Nanobody variants against a putative signal transducing protein from Cytophagales

Target sequence: MEKVMGNDWKVVYENPNEVRISIVKAVLEDCEIPAVVMNKKDSAYRFGSYQVYVNQQHLIKAIRIIQHELEFE

Starting nanobody, numbered sequentially along the chain: QVQLQESGGGLVQAGGSLRLSCTYSGQIFSLRIMGWFRQAPGKERETVATITGRRGTIQYADAVKGRFTISRDNAKDTVYLEMNSLKPEDTAVYYCASVERRGSGYSSLNWGQGTQVTVSS

In silico complex, binder last:
Amino acid sequence: MEKVMGNDWKVVYENPNEVRISIVKAVLEDCEIPAVVMNKKDSAYRFGSYQVYVNQQHLIKAIRIIQHELEFE
Amino acid sequence: QVQLQESGGGLVQAGGSLRLSCTYSGQIFSLRIMGWFRQAPGKERETVATITGRRGTIQYADAVKGRFTISRDNAKDTVYLEMNSLKPEDTAVYYCASVERRGSGYSSLNWGQGTQVTVSS
């Protein structure tokens, strides 16, 4: 279900792979960072990706976790 | 190395129930993020449910909310998926996965071999 996102929510990760998106969300939540997934795929043509958003108060920590602590094969 | 062993799949009629189990053979199970994923023929693998280690935070795919329950038993190094009100569209191979650490962070998914769930109408 689509959510209305306020200006203080920022995208921190984008990927077409739903499994990777769900793991990123789970990792952020395990680190006490609430995260919301937005599906940006065009359902008619199946293009695009998913985006993970966090509140800006968590932005720096979330980026650090994603860039320095997550390594997908 | 880490090994994941799923069990509990099978053939069940629509409306029925199944309980999947996944035994984890790695280190410090209580800290692992664990998940159930599924892949139907001709489709990409998708998330069914995840449960985090530290906080026990649970997420479900919209399609299974209210029907499926993920849980973990840290004494038995086992994660479960209780599936109720099964529908034919739940037919898939169900995979257990763990998120393993590399150094001080999270690194990769380790996958089980999968267990077939078939829901007949």
């Amino acid at each position: 279900m689509e959510k209305v996102m306020g200006n203080d929510w920022k995208v921190v990760y984008e990927n077409p792979n739903e499994v990777r998106i769900s793991i990123v969300k789970a990792v952020l939540e395990d680190c006490e960072i609430p995260a919301v997934v937005m599906n940006k795929k065009d359902s008619a043509y199946r293009f695009g990706s998913y985006q993970v958003y966090v509140n800006q108060q968590h932005l720096i920590k979330a980026i650090r976790i994603i860039q320095h602590e997550l390594e997908f094969e | 190395q880490v090994q994941l062993q799923e069990s509990g799949g099978g053939l069940v009629q629509a409306g029925g129930s199944l309980r999947l189990s996944c035994t984890y053979s790695g280190q410090i199970f209580s800290l692992r993020i664990m998940g159930w994923f599924r892949q139907a023929p001709g489709k990409e693998r998708e998330t069914v449910a995840t449960i985090t280690g530290r906080r026990g935070t649970i997420q479900y795919a919209d399609a299974v909310k209210g029907r499926f329950t993920i849980s973990r038993d840290n004494a038995k190094d086992t994660v479960y998926l209780e599936m109720n009100s099964l529908k034919p569209e739940d037919t898939a191979v169900y995979y257990c996965a763990s998120v393993e650490r590399r150094g001080s962070g999270y690194s990769s998914l380790n996958w089980g071999q999968g267990t077939q769930v078939t829901v007949s109408s």

All structures are modelled, and every binding outcome is a prediction drawn from them rather than a measurement.

1. T50R. In the starting design, the first reference, CDR2 residue Thr50 only grazes target Ala26. The variant is predicted to be a weaker binder than the reference. Arg50 rests on Ala26 and forms a salt bridge with target Glu29, but it also approaches target Lys25, and that repulsion, or its bulk, may outweigh the gain.

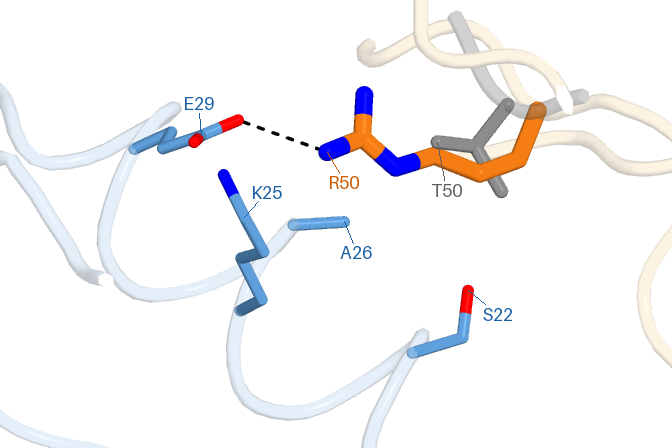
T50R near target Ser22, Lys25, Ala26 and Glu29, with the old side chain gray, the new one orange and target residues blue. The close-ups each come from a single predicted structure, whose polar contacts are dashed; the text counts only contacts that most of the models share.

2. I33P. Ile33 in CDR1 lies against target Ala26, Val27 and Asp30. The swap is worth noting because it severely impairs predicted binding. The model finds no reliable placement for the nanobody. Proline probably removes a useful nonpolar surface and may distort the backbone.

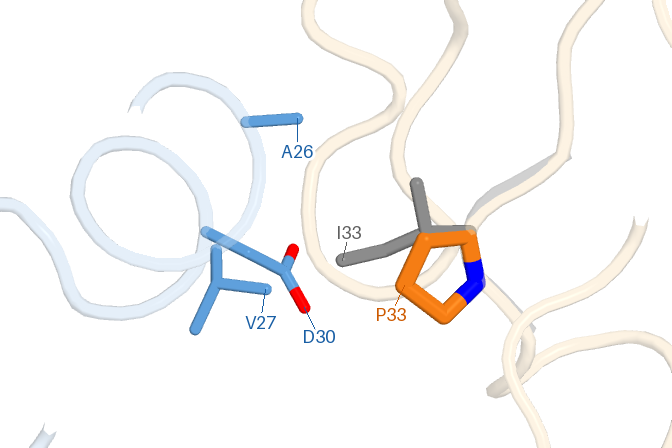
I33P laid onto the reference pose, with target Ala26, Val27 and Asp30.

3. R54H+R55L+L109Y. In CDR2, Arg54 meets target Asp30 through packing and a backbone hydrogen bond, and Arg55 forms a salt bridge with target Glu32. Leu109 in CDR3 touches target Ile23. Given these swaps, predicted binding drops. His54 keeps only the backbone bond, Leu55 contacts Asp30 and Glu32 without a salt bridge, and Tyr109 stays on Ile23. The lost charge pair is a plausible cause, though no swap is isolated.

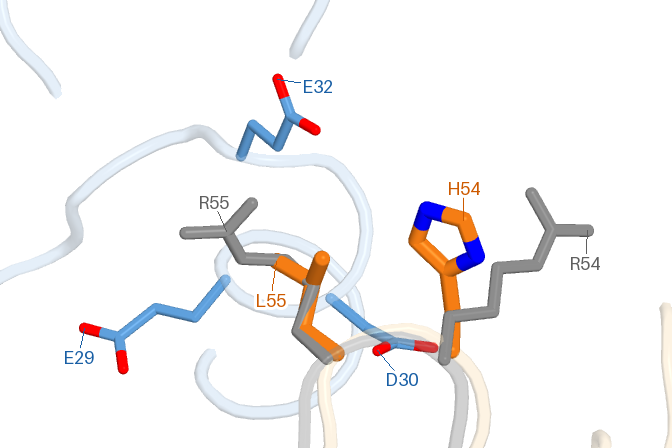
R55L and R54H beside target Glu29, Asp30 and Glu32.

4. T50F+G105E+S108D. Binder Thr50 brushes target Ala26, while CDR3 residues Gly105 and Ser108 skim target Glu69 and Glu71, respectively. With these swaps, modelled binding weakens sharply. Phe50 covers target Ser22, Ile23 and Ala26, Glu105 meets both glutamates, and Asp108 reaches target Phe72. Binder Thr52 and Val99 lose their packing on Ala26 and Ile23. Crowding by the ring and repulsion between Glu105 and Glu71 could both contribute.

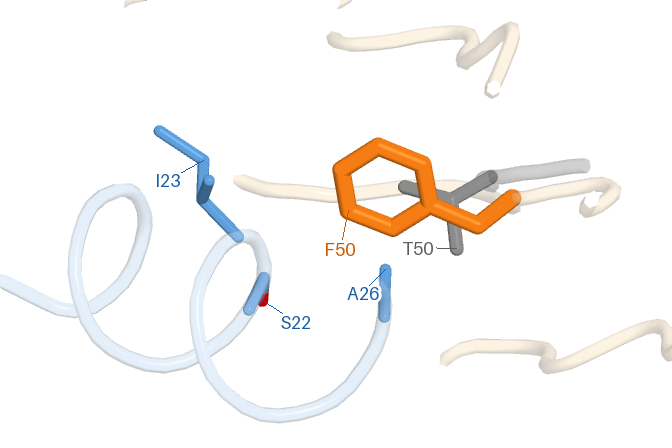
T50F with target Ser22, Ile23 and Ala26.

5. T52R. Thr52 in CDR2 sits against target Ala26 and Asp30, hydrogen bonding to the latter. The prediction for T52R: strongly affinity-reducing. No dependable pose emerges. Arginine is probably too long for this close approach, despite the acidic residues nearby.

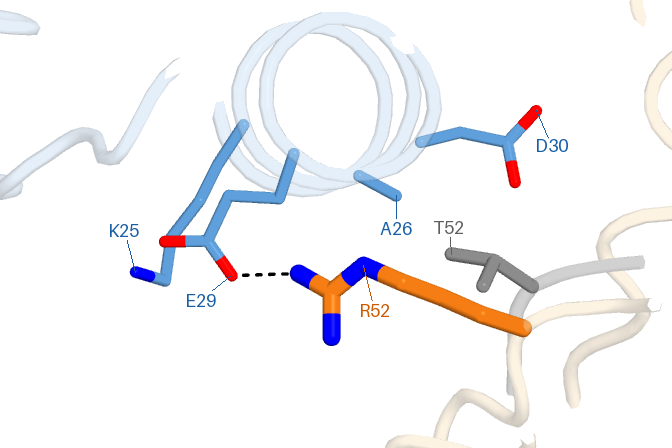
T52R with target Lys25, Ala26, Glu29 and Asp30.

6. T50D. Binder Thr50 makes only glancing contact with target Ala26. This variant is computed to be a far weaker binder than the reference. Its placement is uncertain, so contacts offer no explanation. One possibility is that a charge here is costly to shield from water.

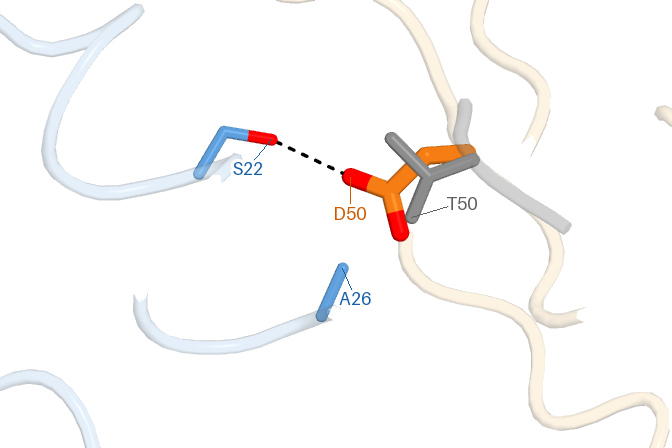
T50D near target Ser22 and Ala26.

7. L109W. Leu109 in CDR3 leans on target Ile23. The swap merits a note because it greatly impairs modelled binding. Trp109 still touches Ile23, but binder Val99 loses that residue and binder Thr52 loses target Ala26. The large ring seems to prop the surfaces apart.

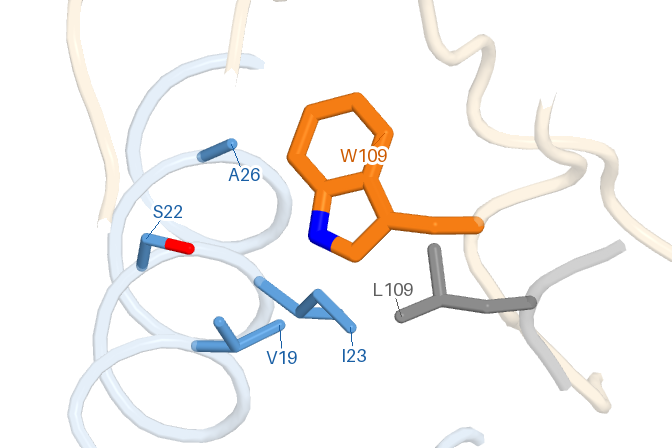
L109W with target Val19, Ser22, Ile23 and Ala26.

8. S104R+G105R+Y106W. In CDR3, Ser104 and Gly105 lightly touch target Glu69. Tyr106 packs against target Val27 and Leu70 and hydrogen bonds to target Asp30 and the Glu69 backbone. Given these swaps, predicted binding stays about level. Trp106 keeps the packing without the hydrogen bonds, Arg104 finds no lasting partner, and Arg105 just reaches target His68. The tyrosine's bonds may matter little, or the added positive charge may offset their loss.

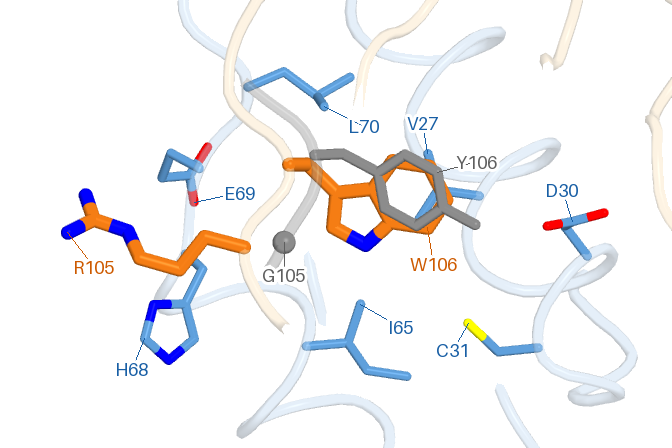
Y106W and G105R with target Val27, Asp30, His68, Glu69 and Leu70.

9. I33R+R54F+V99Y. Binder Ile33 covers target Ala26, Val27 and Asp30, binder Arg54 contacts Asp30, and Val99 in CDR3 rests on target Ile23. With these swaps, computed binding weakens greatly. The model cannot settle on a bound arrangement. Charge or bulk in place of two compact nonpolar side chains is a likely problem, but the three effects cannot be separated.

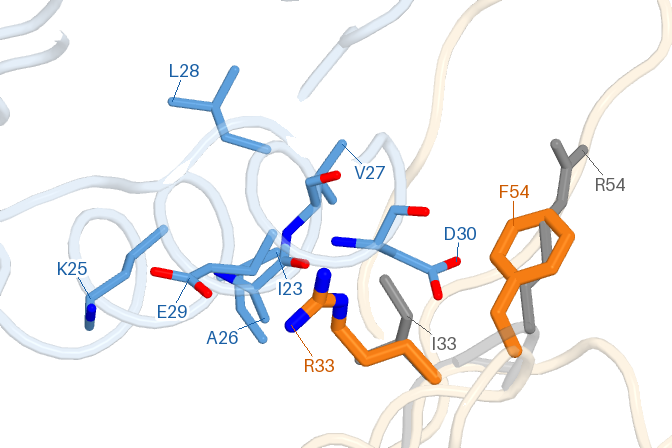
R54F and I33R laid onto the reference pose, with target Ile23 and Lys25 through Asp30.

10. S104E+G105E+S107H. All three CDR3 residues graze target Glu69, and Ser107 also grazes target Glu71. The prediction for this set: strongly affinity-reducing. There is no trustworthy pose to inspect, though two new glutamates may well be repelled by this acidic stretch.

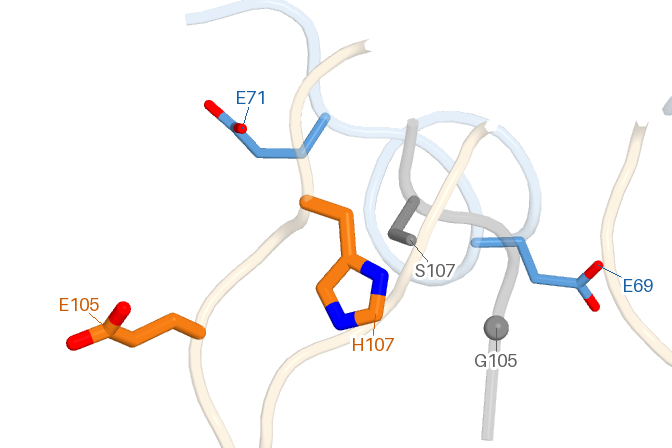
S107H and G105E near target Glu69 and Glu71.

11. Y106G. Tyr106 in CDR3 lies on target Val27 and Leu70 and hydrogen bonds to target Asp30 and Glu69. The variant is predicted to be a stronger binder and becomes the reference. Gly106 itself hardly reaches target Glu71. However, binder Arg101 now packs against Val27, and binder Ser108 settles on Leu70 and pairs backbones with Glu71. Removing the ring and adding flexibility probably lets the loop rearrange so that neighbours take over its contacts.

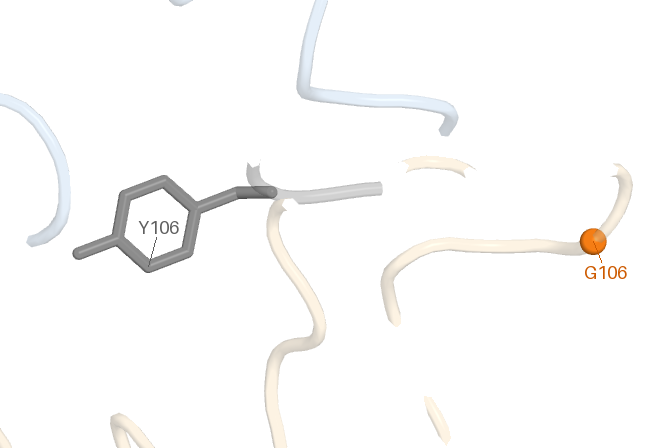
Y106G, with the earlier binder laid onto the variant's pose and no target residue near enough to draw.

12. S107A. In the new reference, Ser107 of CDR3 hydrogen bonds to the backbone of target Glu71. The swap is instructive because it impairs predicted binding. Binder Ala107 and Gly106 make backbone bonds to target Glu71 and His68, but binder Ser108 loses its Leu70 packing and Glu71 backbone pairing, and binder Arg54 stops packing against target Asp30. The serine hydroxyl likely holds the loop in register.

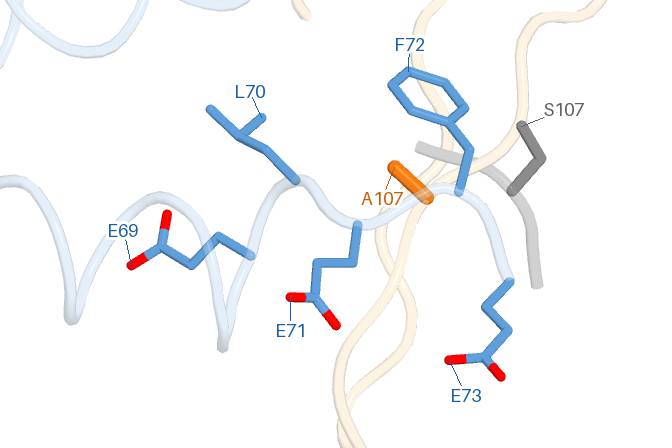
S107A with target Glu69 through Glu73.

13. R32M+T52G+G56H. Binder Thr52 touches target Ala26 and hydrogen bonds to target Asp30, while Arg32 in CDR1 and Gly56 in CDR2 have no persistent target contact. With these swaps, modelled binding improves, and the variant becomes the reference. Gly52 only brushes Asp30, but binder Gly53 gains a backbone bond to it, and binder Arg101 reaches target Cys31. Met32 and His56 remain without stable partners. A smaller residue 52 may let CDR2 draw closer, although no single swap can take the credit.

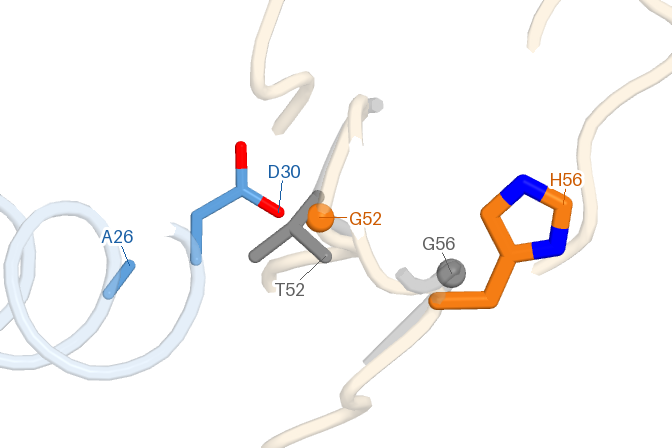
T52G and G56H with target Ala26 and Asp30.

14. R54L. Arg54 in CDR2 now holds target Asp30 through its backbone alone. The variant is predicted to bind about as well as the reference, which is retained. Leu54 keeps the bond and adds packing on Asp30, while binder Leu109 picks up target Phe72. The backbone appears to matter more here than the side chain.

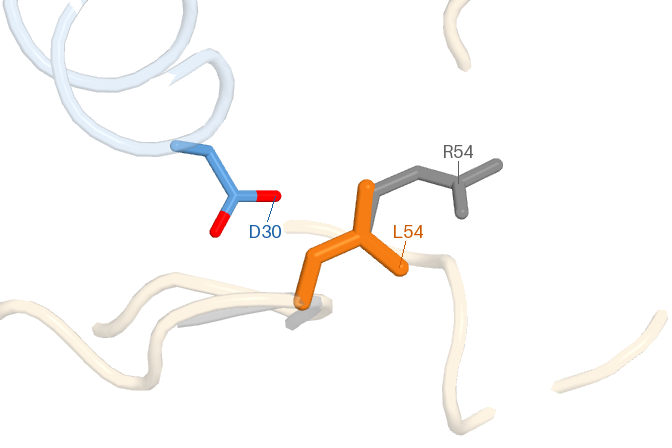
R54L beside target Asp30.

15. R102K. Arg102 in CDR3 pairs its backbone with that of target Glu69. The prediction for R102K: roughly affinity-neutral, so the reference stands. Lys102 makes the same bond, and binder Leu109 gains contact with target Phe72. Preserving both the charge and the backbone bond probably explains the tolerance.

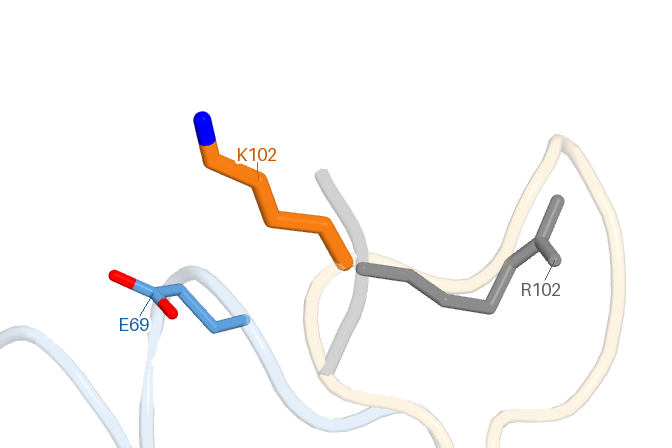
R102K beside target Glu69.

16. G52N+S107D+S108R. Binder Gly52 skims target Asp30, and binder Ser107 bonds to the backbone of target Glu71. Binder Ser108 bonds to the backbones of target Glu69 and Glu71 and rests on target Leu70. Given these swaps, predicted binding drops steeply. Asn52 bonds to the backbone of target Ala26, and binder Asp107 and Arg101 form salt bridges with target Arg20 and Asp30. Arg108, however, has no stable partner, and binder residues 53 to 55 all lose their backbone bonds to Asp30. The new charge pairs apparently cannot replace the two hydrogen bond networks.

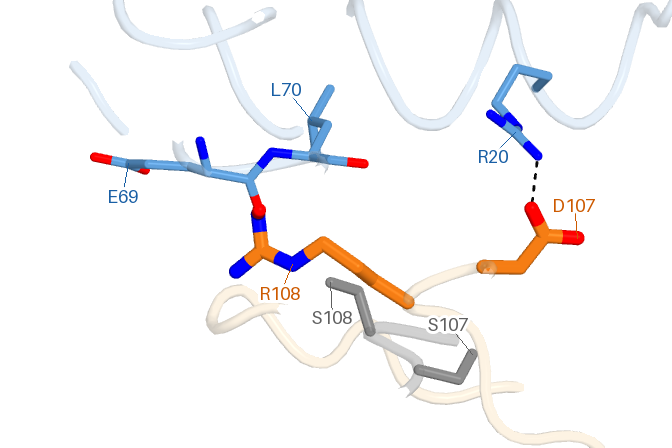
S107D and S108R with target Arg20, Glu69 and Leu70, the earlier binder laid onto the variant's pose.

The best design is variant 13, which carries R32M+T52G+G56H+Y106G. It has a confidently modelled interface and is predicted to bind far better than the start.

Final sequence: QVQLQESGGGLVQAGGSLRLSCTYSGQIFSLMIMGWFRQAPGKERETVATIGGRRHTIQYADAVKGRFTISRDNAKDTVYLEMNSLKPEDTAVYYCASVERRGSGGSSLNWGQGTQVTVSS

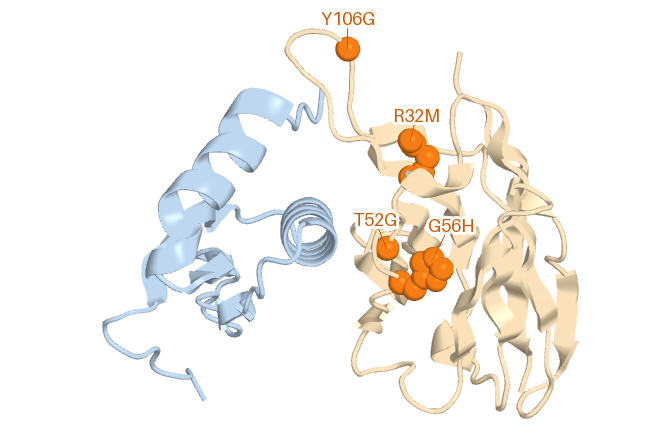
The final complex, with the target pale blue, the binder pale orange and side chains that differ from the start as orange spheres.

The predictions favor a binder that covers the target's helical face at Val19, Ile23, Ala26 and Val27 with nonpolar side chains. Binder Ile33, Val99 and Leu109 supply compact aliphatic groups, beside framework Phe37 and Trp111. Framework Thr47 adds hydrogen bonds to target Glu18 and Ser22, though no variant tests these framework positions.

Around that core, the models favor close approach of the loop backbones. In CDR2, a small residue 52 accompanies backbone bonds from residues 53 to 55 to target Asp30, and Arg55 supplies a positive charge for target Glu32. In CDR3, glycine at 106 and serines at 107 and 108 suit the target stretch from Glu69 to Glu71, while Arg101 lies across target Val27 and Cys31 and pairs with Glu69. Binder positions 54 and 102 bond through the backbone and tolerate leucine and lysine, respectively.

In the binder, the predictions disfavor charge at 50, proline at 33, large side chains at 52 or 109, loss of the Ser107 hydroxyl and, less certainly, acidic CDR3 residues facing the target's glutamates. New salt bridges do not appear to pay for disturbed packing or lost backbone bonds.